Shaping an antibody Fv against a cold shock domain protein

This site poses a problem of mixed chemistry: a binder must accommodate a run of acidic side chains, a nearby lysine and a patch of polar and aromatic residues all at once. The target is a cold shock domain-containing protein from Bacteria candidate phyla. All complex structures here are predicted, and each effect on binding is computed from them rather than measured.

Target: MKGIIKKLSENGFGFITPDNGGKDVFFHANDVADEGFKSLQEGDAVMFQMGESPKGPKATDVKVAGAETSAEAEAAPSEESSEE

Starting Fv: VH: QVQLTESGPGLVAPSQSLSITCTVSGFSLSNSSIHWVRQPPGKGLEWLVVIRSRRPPDYNSALKSRLSISKDNSKSQVFLKMNSLQTDDTAMYYCARRYKSSYWGQGTTLTVSS VL: DIELTQSPATLSVTPGDSVSLSCRASQSVITFLHWYQQKSHESPRLLIKYISYRASGIPSRFSGSGSGTDFTLSINSVETEDFGMYFCQQIHGDPRTFGGGTKLEIK

Structure prediction before any mutation:
Amino acid sequence: MKGIIKKLSENGFGFITPDNGGKDVFFHANDVADEGFKSLQEGDAVMFQMGESPKGPKATDVKVAGAETSAEAEAAPSEESSEE
Amino acid sequence: QVQLTESGPGLVAPSQSLSITCTVSGFSLSNSSIHWVRQPPGKGLEWLVVIRSRRPPDYNSALKSRLSISKDNSKSQVFLKMNSLQTDDTAMYYCARRYKSSYWGQGTTLTVSS
Amino acid sequence: DIELTQSPATLSVTPGDSVSLSCRASQSVITFLHWYQQKSHESPRLLIKYISYRASGIPSRFSGSGSGTDFTLSINSVETEDFGMYFCQQIHGDPRTFGGGTKLEIK
């Protein structure tokens, strides 16, 4: 799923507004993929999956969408993804 | 199976530069963050830098003037450079990926000695 | 820098004992506190993320608690494989810092 980071709390959680027009989805810092919570900014375009918690639905595997911004070392545009 | 392996020069004279390489396998470097951490002999751990795929690298500000990090996704390699080495830069240097678990290389020893 | 003070420096126990390791920050790190284990001649291993979330593959006898500036790693019924060094790490401030460690050793 795709969405926009709506809010980031200094307390290690945030909310995503899904692109499909659904309600905002909660996520915890622990559910941010590889690059980590500290790499996120409000307004970032993100990809995520829906998951479950004892307190209801949450976003999991949250990661920033889009092309790499790093220099030459990040220029592998056709790397095969395990997105299947 | 995720693997990380550090390689470096082993012994370097003071004032010289360090260049160490982290070679990874079992995951895509283009979608991952790689951390560098060092450990002086018999001492604790010091975080150095993280290279990220969607953000600029984040450096330990105390060392930022001497550090640079880059990567080559096609070779699955991350390169750490450190200038103006001193004897207190002697340490084990680790690259690591943190995800659901942590994956660390075995480390490479750097000795800075005249 | 945010300093992390771990106590005790050394903790001698018998297998089967339950123990608590302390980590105190010089200023609030909110929830941005991790725990690592490092056995002799090995690389560190992530145990706990964000105070209380066990990393993948970590046994349930390890648990974390605390908030703000005071944090605890608890090991319920220590096993012989648990002896080694334990470090806390904060990632709230710059630079990210580690505590000095607690050595867990056999009594």

Binder residues carry HC for heavy chain or LC for light chain, and unprefixed residues belong to the target. Numbering is sequential along each chain. At the start, the HC loops face Asp34, Glu35, Asp44 and the stretch from Val64 to Glu68, while LC aromatic rings cover His28 to Asn30, Phe37 and Lys38. Each candidate is built from and compared with the working design, the best so far.

1. With HC Arg52Gln and HC Arg54Asn in CDR-H2 and LC Phe32Glu in CDR-L1, predicted affinity falls sharply. Beforehand, HC Arg52 grazes Glu35 and Ser39, HC Arg54 lies against Glu35, Val64 and Gly66 to Glu68, and LC Phe32 rests on Phe37 and Lys38. The candidate cannot be placed reliably, so its contacts are unknown. Removing positive charge while adding a carboxylate probably suits this acidic target poorly.

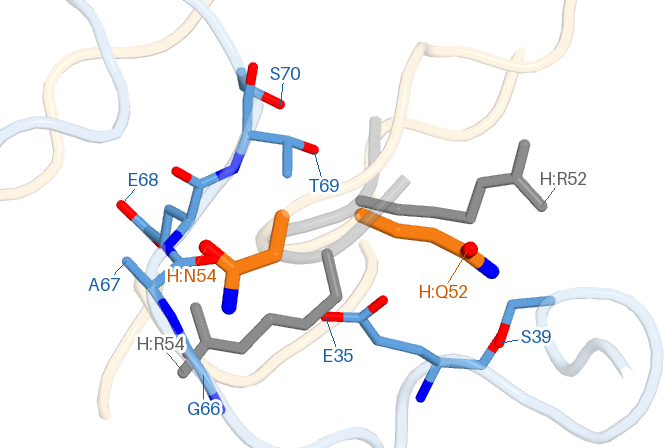
HC Arg54Asn and HC Arg52Gln are overlaid on the earlier pose near Glu35, Ser39 and Glu68, with old side chains gray, new ones orange and target residues blue. In every panel, a dashed line is a polar contact in that particular model; the text counts only contacts that most of the models share.

2. The CDR-H1 swaps HC Ser30Glu and HC Ser32Pro give a poorer predicted binder. HC Ser30 only brushes Glu68, whereas the glutamate sits near the like charge of Glu74. Proline lacks the hydroxyl of HC Ser32 and loses its hydrogen bond to Asp34. The pose shifts, and Glu35 exchanges hydrogen bonds with CDR-H2 for salt bridges elsewhere, which apparently do not compensate.

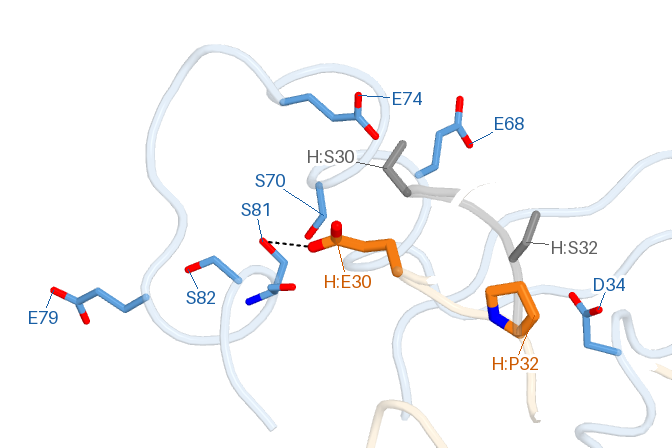
HC Ser30Glu and HC Ser32Pro are shown with Asp34, Glu68 and Glu74.

3. The candidate with HC Pro57Asn in CDR-H2 and HC Arg98Lys in CDR-H3 is predicted to bind better. Direct contacts do not explain this: HC position 57 has no lasting target contact before or after, and HC position 98 still only skims Asp34. An adjusted pose brings HC Arg52 onto Ser39 and HC Arg55 onto Val64, at the cost of some contacts with Glu35 and Lys38. Both swaps enter the working design.

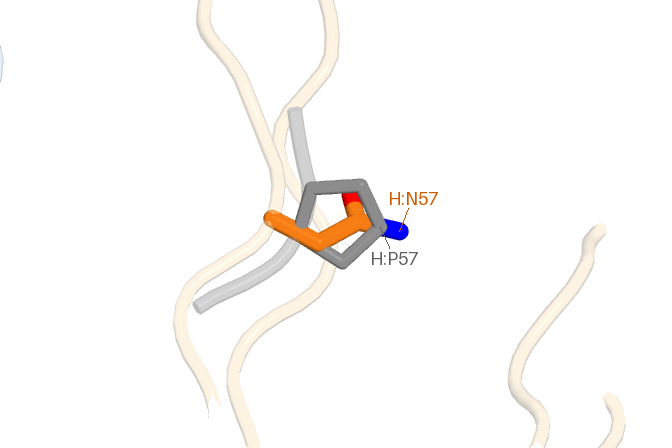
HC Pro57Asn is shown with the old binder overlaid on the new pose and no target residue near enough to draw.

4. After LC Tyr50Phe and LC Tyr53Gln in CDR-L2, the modelled interaction gets much weaker. LC Phe50 keeps the tyrosine's packing against His28, Ala29 and Asn30, but LC Gln53 retains Asn30 and loses His28. The backbone hydrogen bond from HC Ser33 to Asp34 also disappears. Losing a ring beside His28 is a plausible cause, though the missing hydroxyl at LC position 50 may matter too.

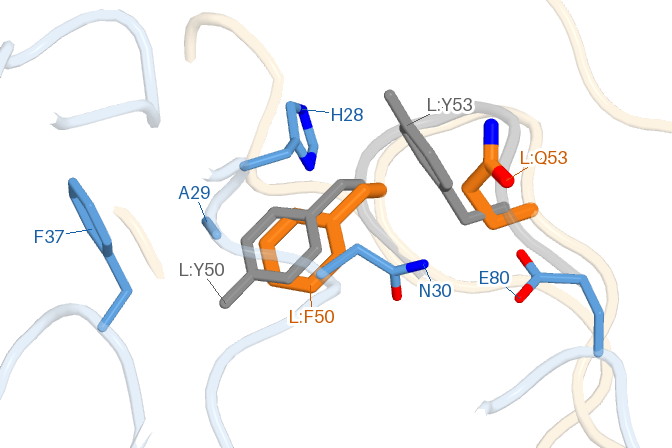
LC Tyr50Phe and LC Tyr53Gln appear beside His28, Ala29 and Asn30.

5. Combining HC Ser28Arg in CDR-H1 with HC Lys98Tyr and LC Tyr50Gln makes a much poorer predicted binder. HC position 28 stays at the fringe near Glu79, and HC Tyr98 gives up the lysine's faint contact with Asp34. LC Gln50 still reaches His28 and Asn30 but leaves Ala29. A flexible amide may cover this patch less well than tyrosine, although its effect is not isolated.

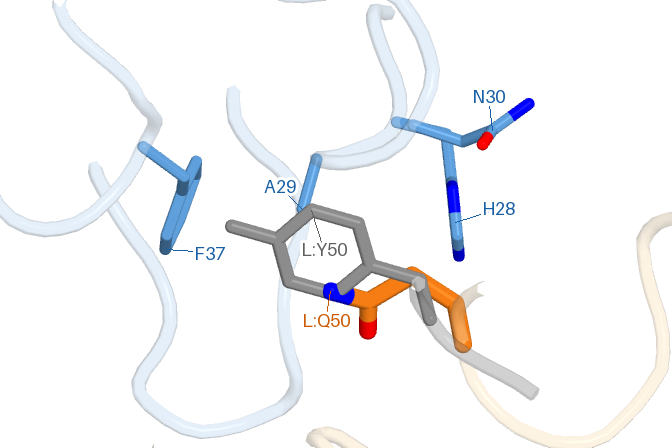
LC Tyr50Gln is drawn with His28, Ala29, Asn30 and Phe37.

6. Carrying HC Ser33Ile in CDR-H1 and LC Tyr53Gly, this candidate underperforms in silico by a wide margin. HC Ser33 hydrogen-bonds to Glu35 and, through its backbone, to Asp34; isoleucine merely leans on Glu35. LC Gly53 loses His28 and hardly reaches Asn30, which also loses its hydrogen bond with framework residue LC Lys49. Both the lost polar bonds and the missing ring probably contribute.

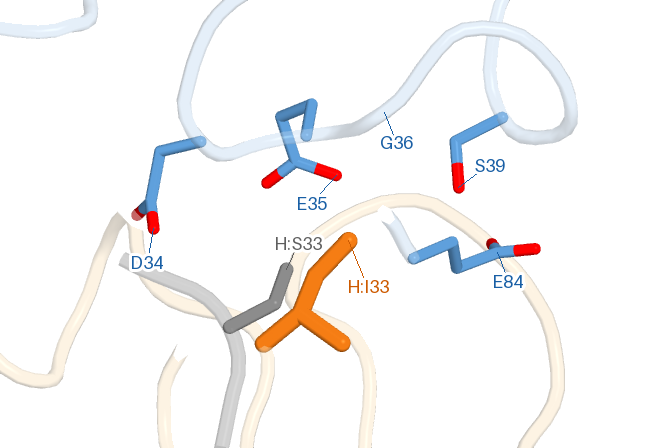
HC Ser33Ile is shown near Asp34, Glu35 and Gly36.

7. With LC Thr31Ile, LC Tyr53Phe and LC His92Lys, one in each LC loop, predicted affinity rises. LC Ile31 settles against Gly12, which threonine only grazes. LC Phe53 preserves packing with His28 and Asn30, suggesting that the ring matters more here than the hydroxyl. LC Lys92, like the histidine, scarcely meets Lys38. Added nonpolar contact may outweigh the loss of the bond between LC Lys49 and Asn30. All three swaps are carried forward.

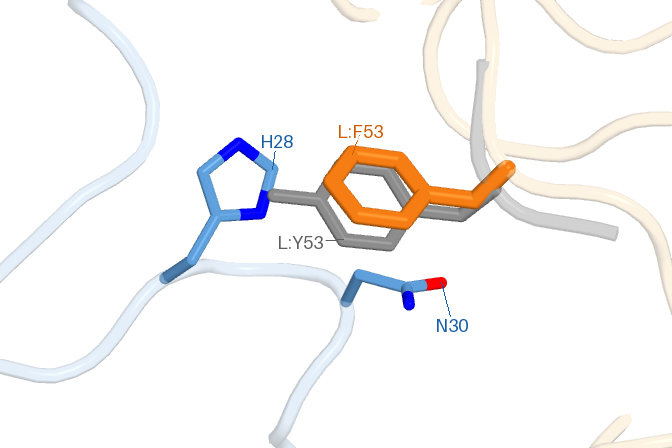
LC Tyr53Phe appears with His28 and Asn30.

8. The pairing of HC Ser33Arg and HC Arg52His is predicted to bind far worse. In place of serine's backbone bond to Asp34, HC Arg33 hydrogen-bonds to the target backbone at Asp34 and Glu35. HC His52, however, abandons the arginine's packing against Glu35 and Ser39. The pose shifts, and even a new salt bridge from HC Lys98 to Glu35 does not rescue it. Where an arginine sits seems to matter.

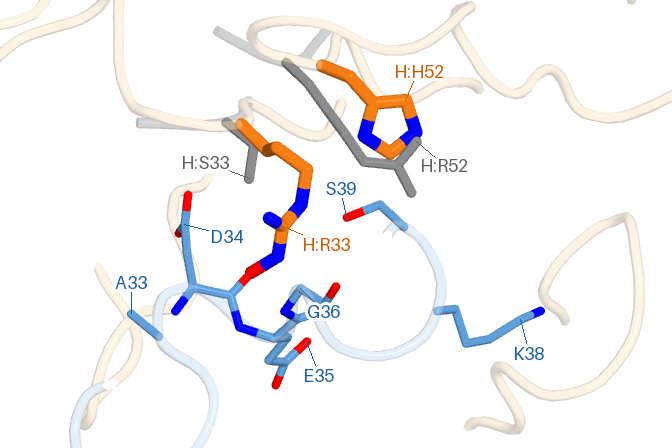
HC Ser33Arg and HC Arg52His are drawn with Asp34, Glu35 and Ser39.

9. With HC Asn31Arg and HC Ser32Lys in CDR-H1 and HC Tyr99Leu in CDR-H3, the modelled interaction gets weaker. Both new cations turn marginal contacts into salt bridges with Asp34, and HC Arg31 also pairs with Glu68. Yet HC Arg97 loses its own bridge to Asp34. HC Leu99 keeps packing against Ala33 and Asp34 but lacks tyrosine's hydrogen bond to Asp61. The added charges may simply displace a well-placed partner.

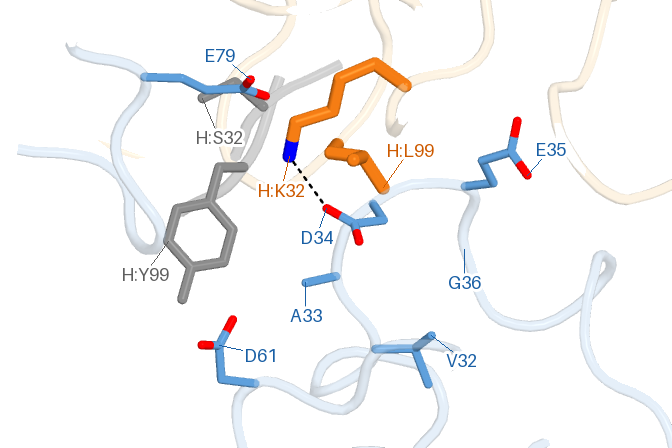
HC Tyr99Leu and HC Ser32Lys are shown with Ala33, Asp34 and Asp61.

10. HC Ser53His in CDR-H2 and HC Lys98Asn leave predicted affinity about unchanged. HC position 53 trades a backbone hydrogen bond with Glu35 for a bond to the backbone of Val64. HC Asn98 hydrogen-bonds to Glu35, whereas lysine only brushes Asp34. Elsewhere LC His34 gains a bond to Glu35 and HC Ser33 loses its bond to Asp34. Gains and losses appear to cancel, and the working design stays as it is.

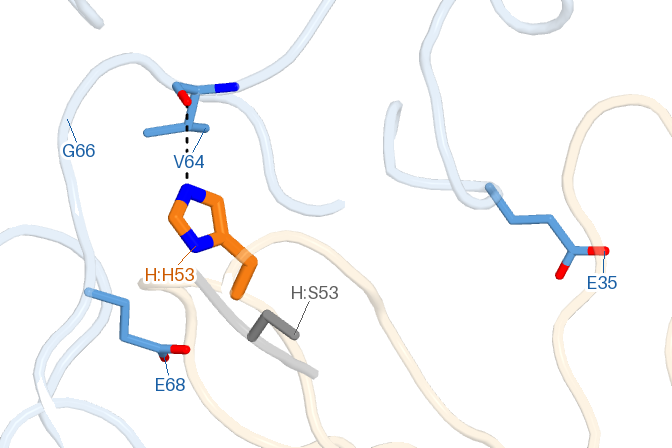
HC Ser53His appears near Glu35, Val64 and Glu68.

11. The candidate bearing HC Arg54Lys and HC Tyr99Asp outperforms the working design in silico. HC Lys54 lies along Val64, Gly66 and Ala67, where arginine by now contacts only Val64. HC Asp99 gives up the bond to Asp61 but hydrogen-bonds to the backbone of Asp34, despite their like charges. LC His34 bonds to Glu35, and LC Lys49 regains Asn30. This reseating may outweigh the repulsion. Both swaps are kept, though neither can be credited alone.

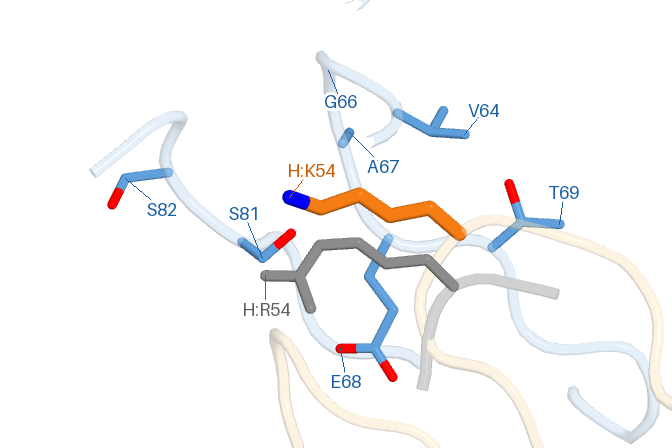
HC Arg54Lys is drawn alongside Val64, Gly66 and Ala67.

12. With HC Arg52Lys and LC Tyr50Ile, predicted affinity falls. HC Lys52 replaces packing against Ser39 with a hydrogen bond. LC Ile50 holds Asn30 but loses His28 and Ala29, and neighbouring LC Lys49 lets go of Asn30. A short, branched side chain probably cannot span the surface that tyrosine covers.

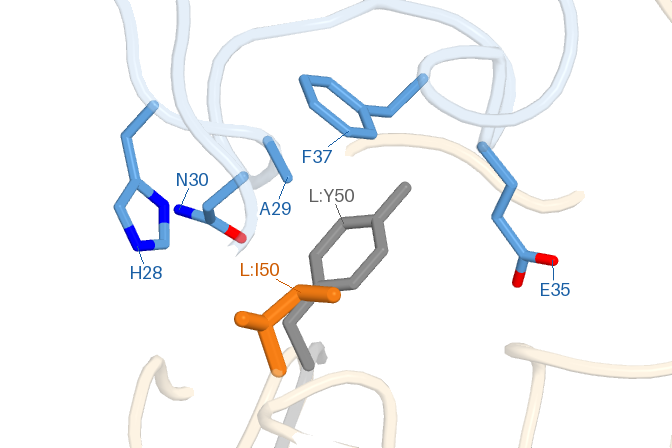
LC Tyr50Ile is shown with His28, Ala29 and Asn30.

13. HC Ser30His and HC His35Ser in CDR-H1, together with HC Arg55Gly in CDR-H2, yield a far poorer predicted binder. HC His30 turns a slight contact with Glu68 into a hydrogen bond, while HC Ser35 loses a faint contact with Glu35. Glycine erases everything HC Arg55 supplies: a salt bridge to Asp44, hydrogen bonds to Gln41 and the Ser39 backbone, and packing that extends to Val64. That is probably the main cost, and HC Arg97 also parts from Asp34.

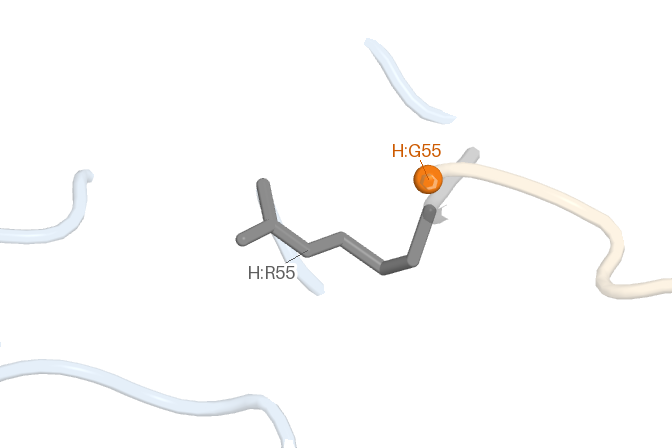
HC Arg55Gly is shown with the old binder superposed on the new pose and no target residue within drawing range.

14. Following HC Ser53Gly, HC Arg55Ser and LC Phe53Pro, the modelled interaction gets far weaker. HC Gly53 no longer meets Glu68, HC Ser55 keeps only a trace of the arginine's contacts, at Val64, and LC Pro53 retains Asn30 without His28. Framework residue HC Lys71 also loses its salt bridge to Glu68. The result fits a need for both the long arginine and the ring, without separating them.

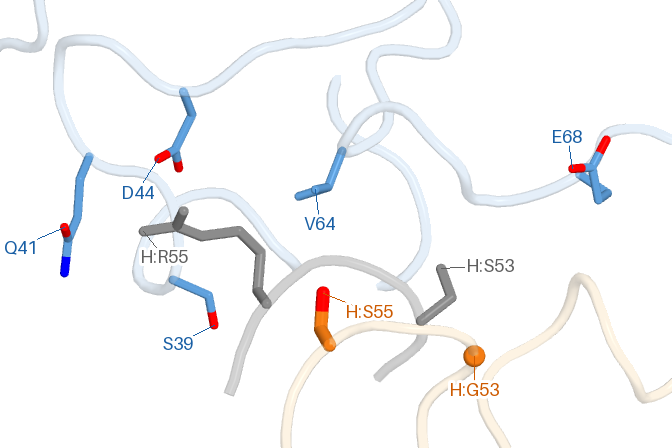
HC Arg55Ser and HC Ser53Gly appear with Ser39, Gln41, Asp44, Val64 and Glu68.

15. With HC Ser33Asp and the CDR-L3 swap LC Arg96Ile, the candidate is predicted to bind worse. HC Asp33 presses a carboxylate against Asp34, which serine now only skims. LC Ile96 is out of contact, removing the arginine's like-charge approach to Lys38 but also its salt bridge to Glu35. New repulsion and lost attraction likely exceed that relief.

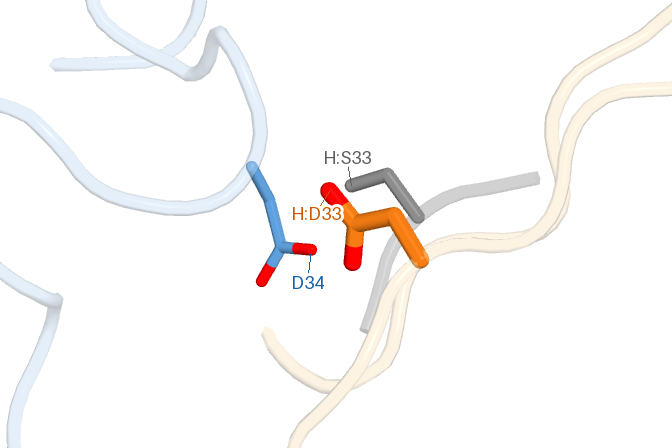
HC Ser33Asp is drawn beside Asp34.

The best design overall is candidate 11, predicted to bind far better than the start and modelled with a confident interface. It carries HC Arg54Lys, HC Pro57Asn, HC Arg98Lys, HC Tyr99Asp, LC Thr31Ile, LC Tyr53Phe and LC His92Lys.

Final Fv: VH: QVQLTESGPGLVAPSQSLSITCTVSGFSLSNSSIHWVRQPPGKGLEWLVVIRSKRPNDYNSALKSRLSISKDNSKSQVFLKMNSLQTDDTAMYYCARKDKSSYWGQGTTLTVSS VL: DIELTQSPATLSVTPGDSVSLSCRASQSVIIFLHWYQQKSHESPRLLIKYISFRASGIPSRFSGSGSGTDFTLSINSVETEDFGMYFCQQIKGDPRTFGGGTKLEIK

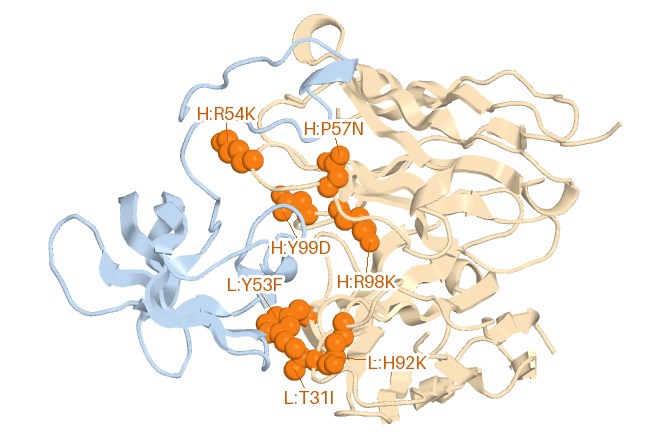
The final complex shows the target in pale blue and the binder in pale orange, with side chains that differ from the start as orange spheres.

Because every candidate combines swaps, preferences at single positions remain inferences. Against the acidic surface, the predictions favor well-placed cations: HC Arg55 reaching Ser39, Gln41 and Asp44, HC Arg97 at Asp34, HC Lys98 and LC Arg96 at Glu35, and HC Lys71 at Glu68. They also favor keeping HC Arg52 by Ser39, a long basic side chain at HC position 54 and a small serine at HC position 33.

On the LC side, the predictions favor tyrosine at position 50 and an aromatic ring at position 53 over His28 and Asn30, with LC Ile31 and LC Phe32 covering Gly12 and Phe37. They argue against removing these rings, shortening HC Arg55 or crowding Asp34 with extra cations. New carboxylates near the target's acids are also best avoided, with HC Asp99, which gains a hydrogen bond to the target backbone, as the tolerated exception.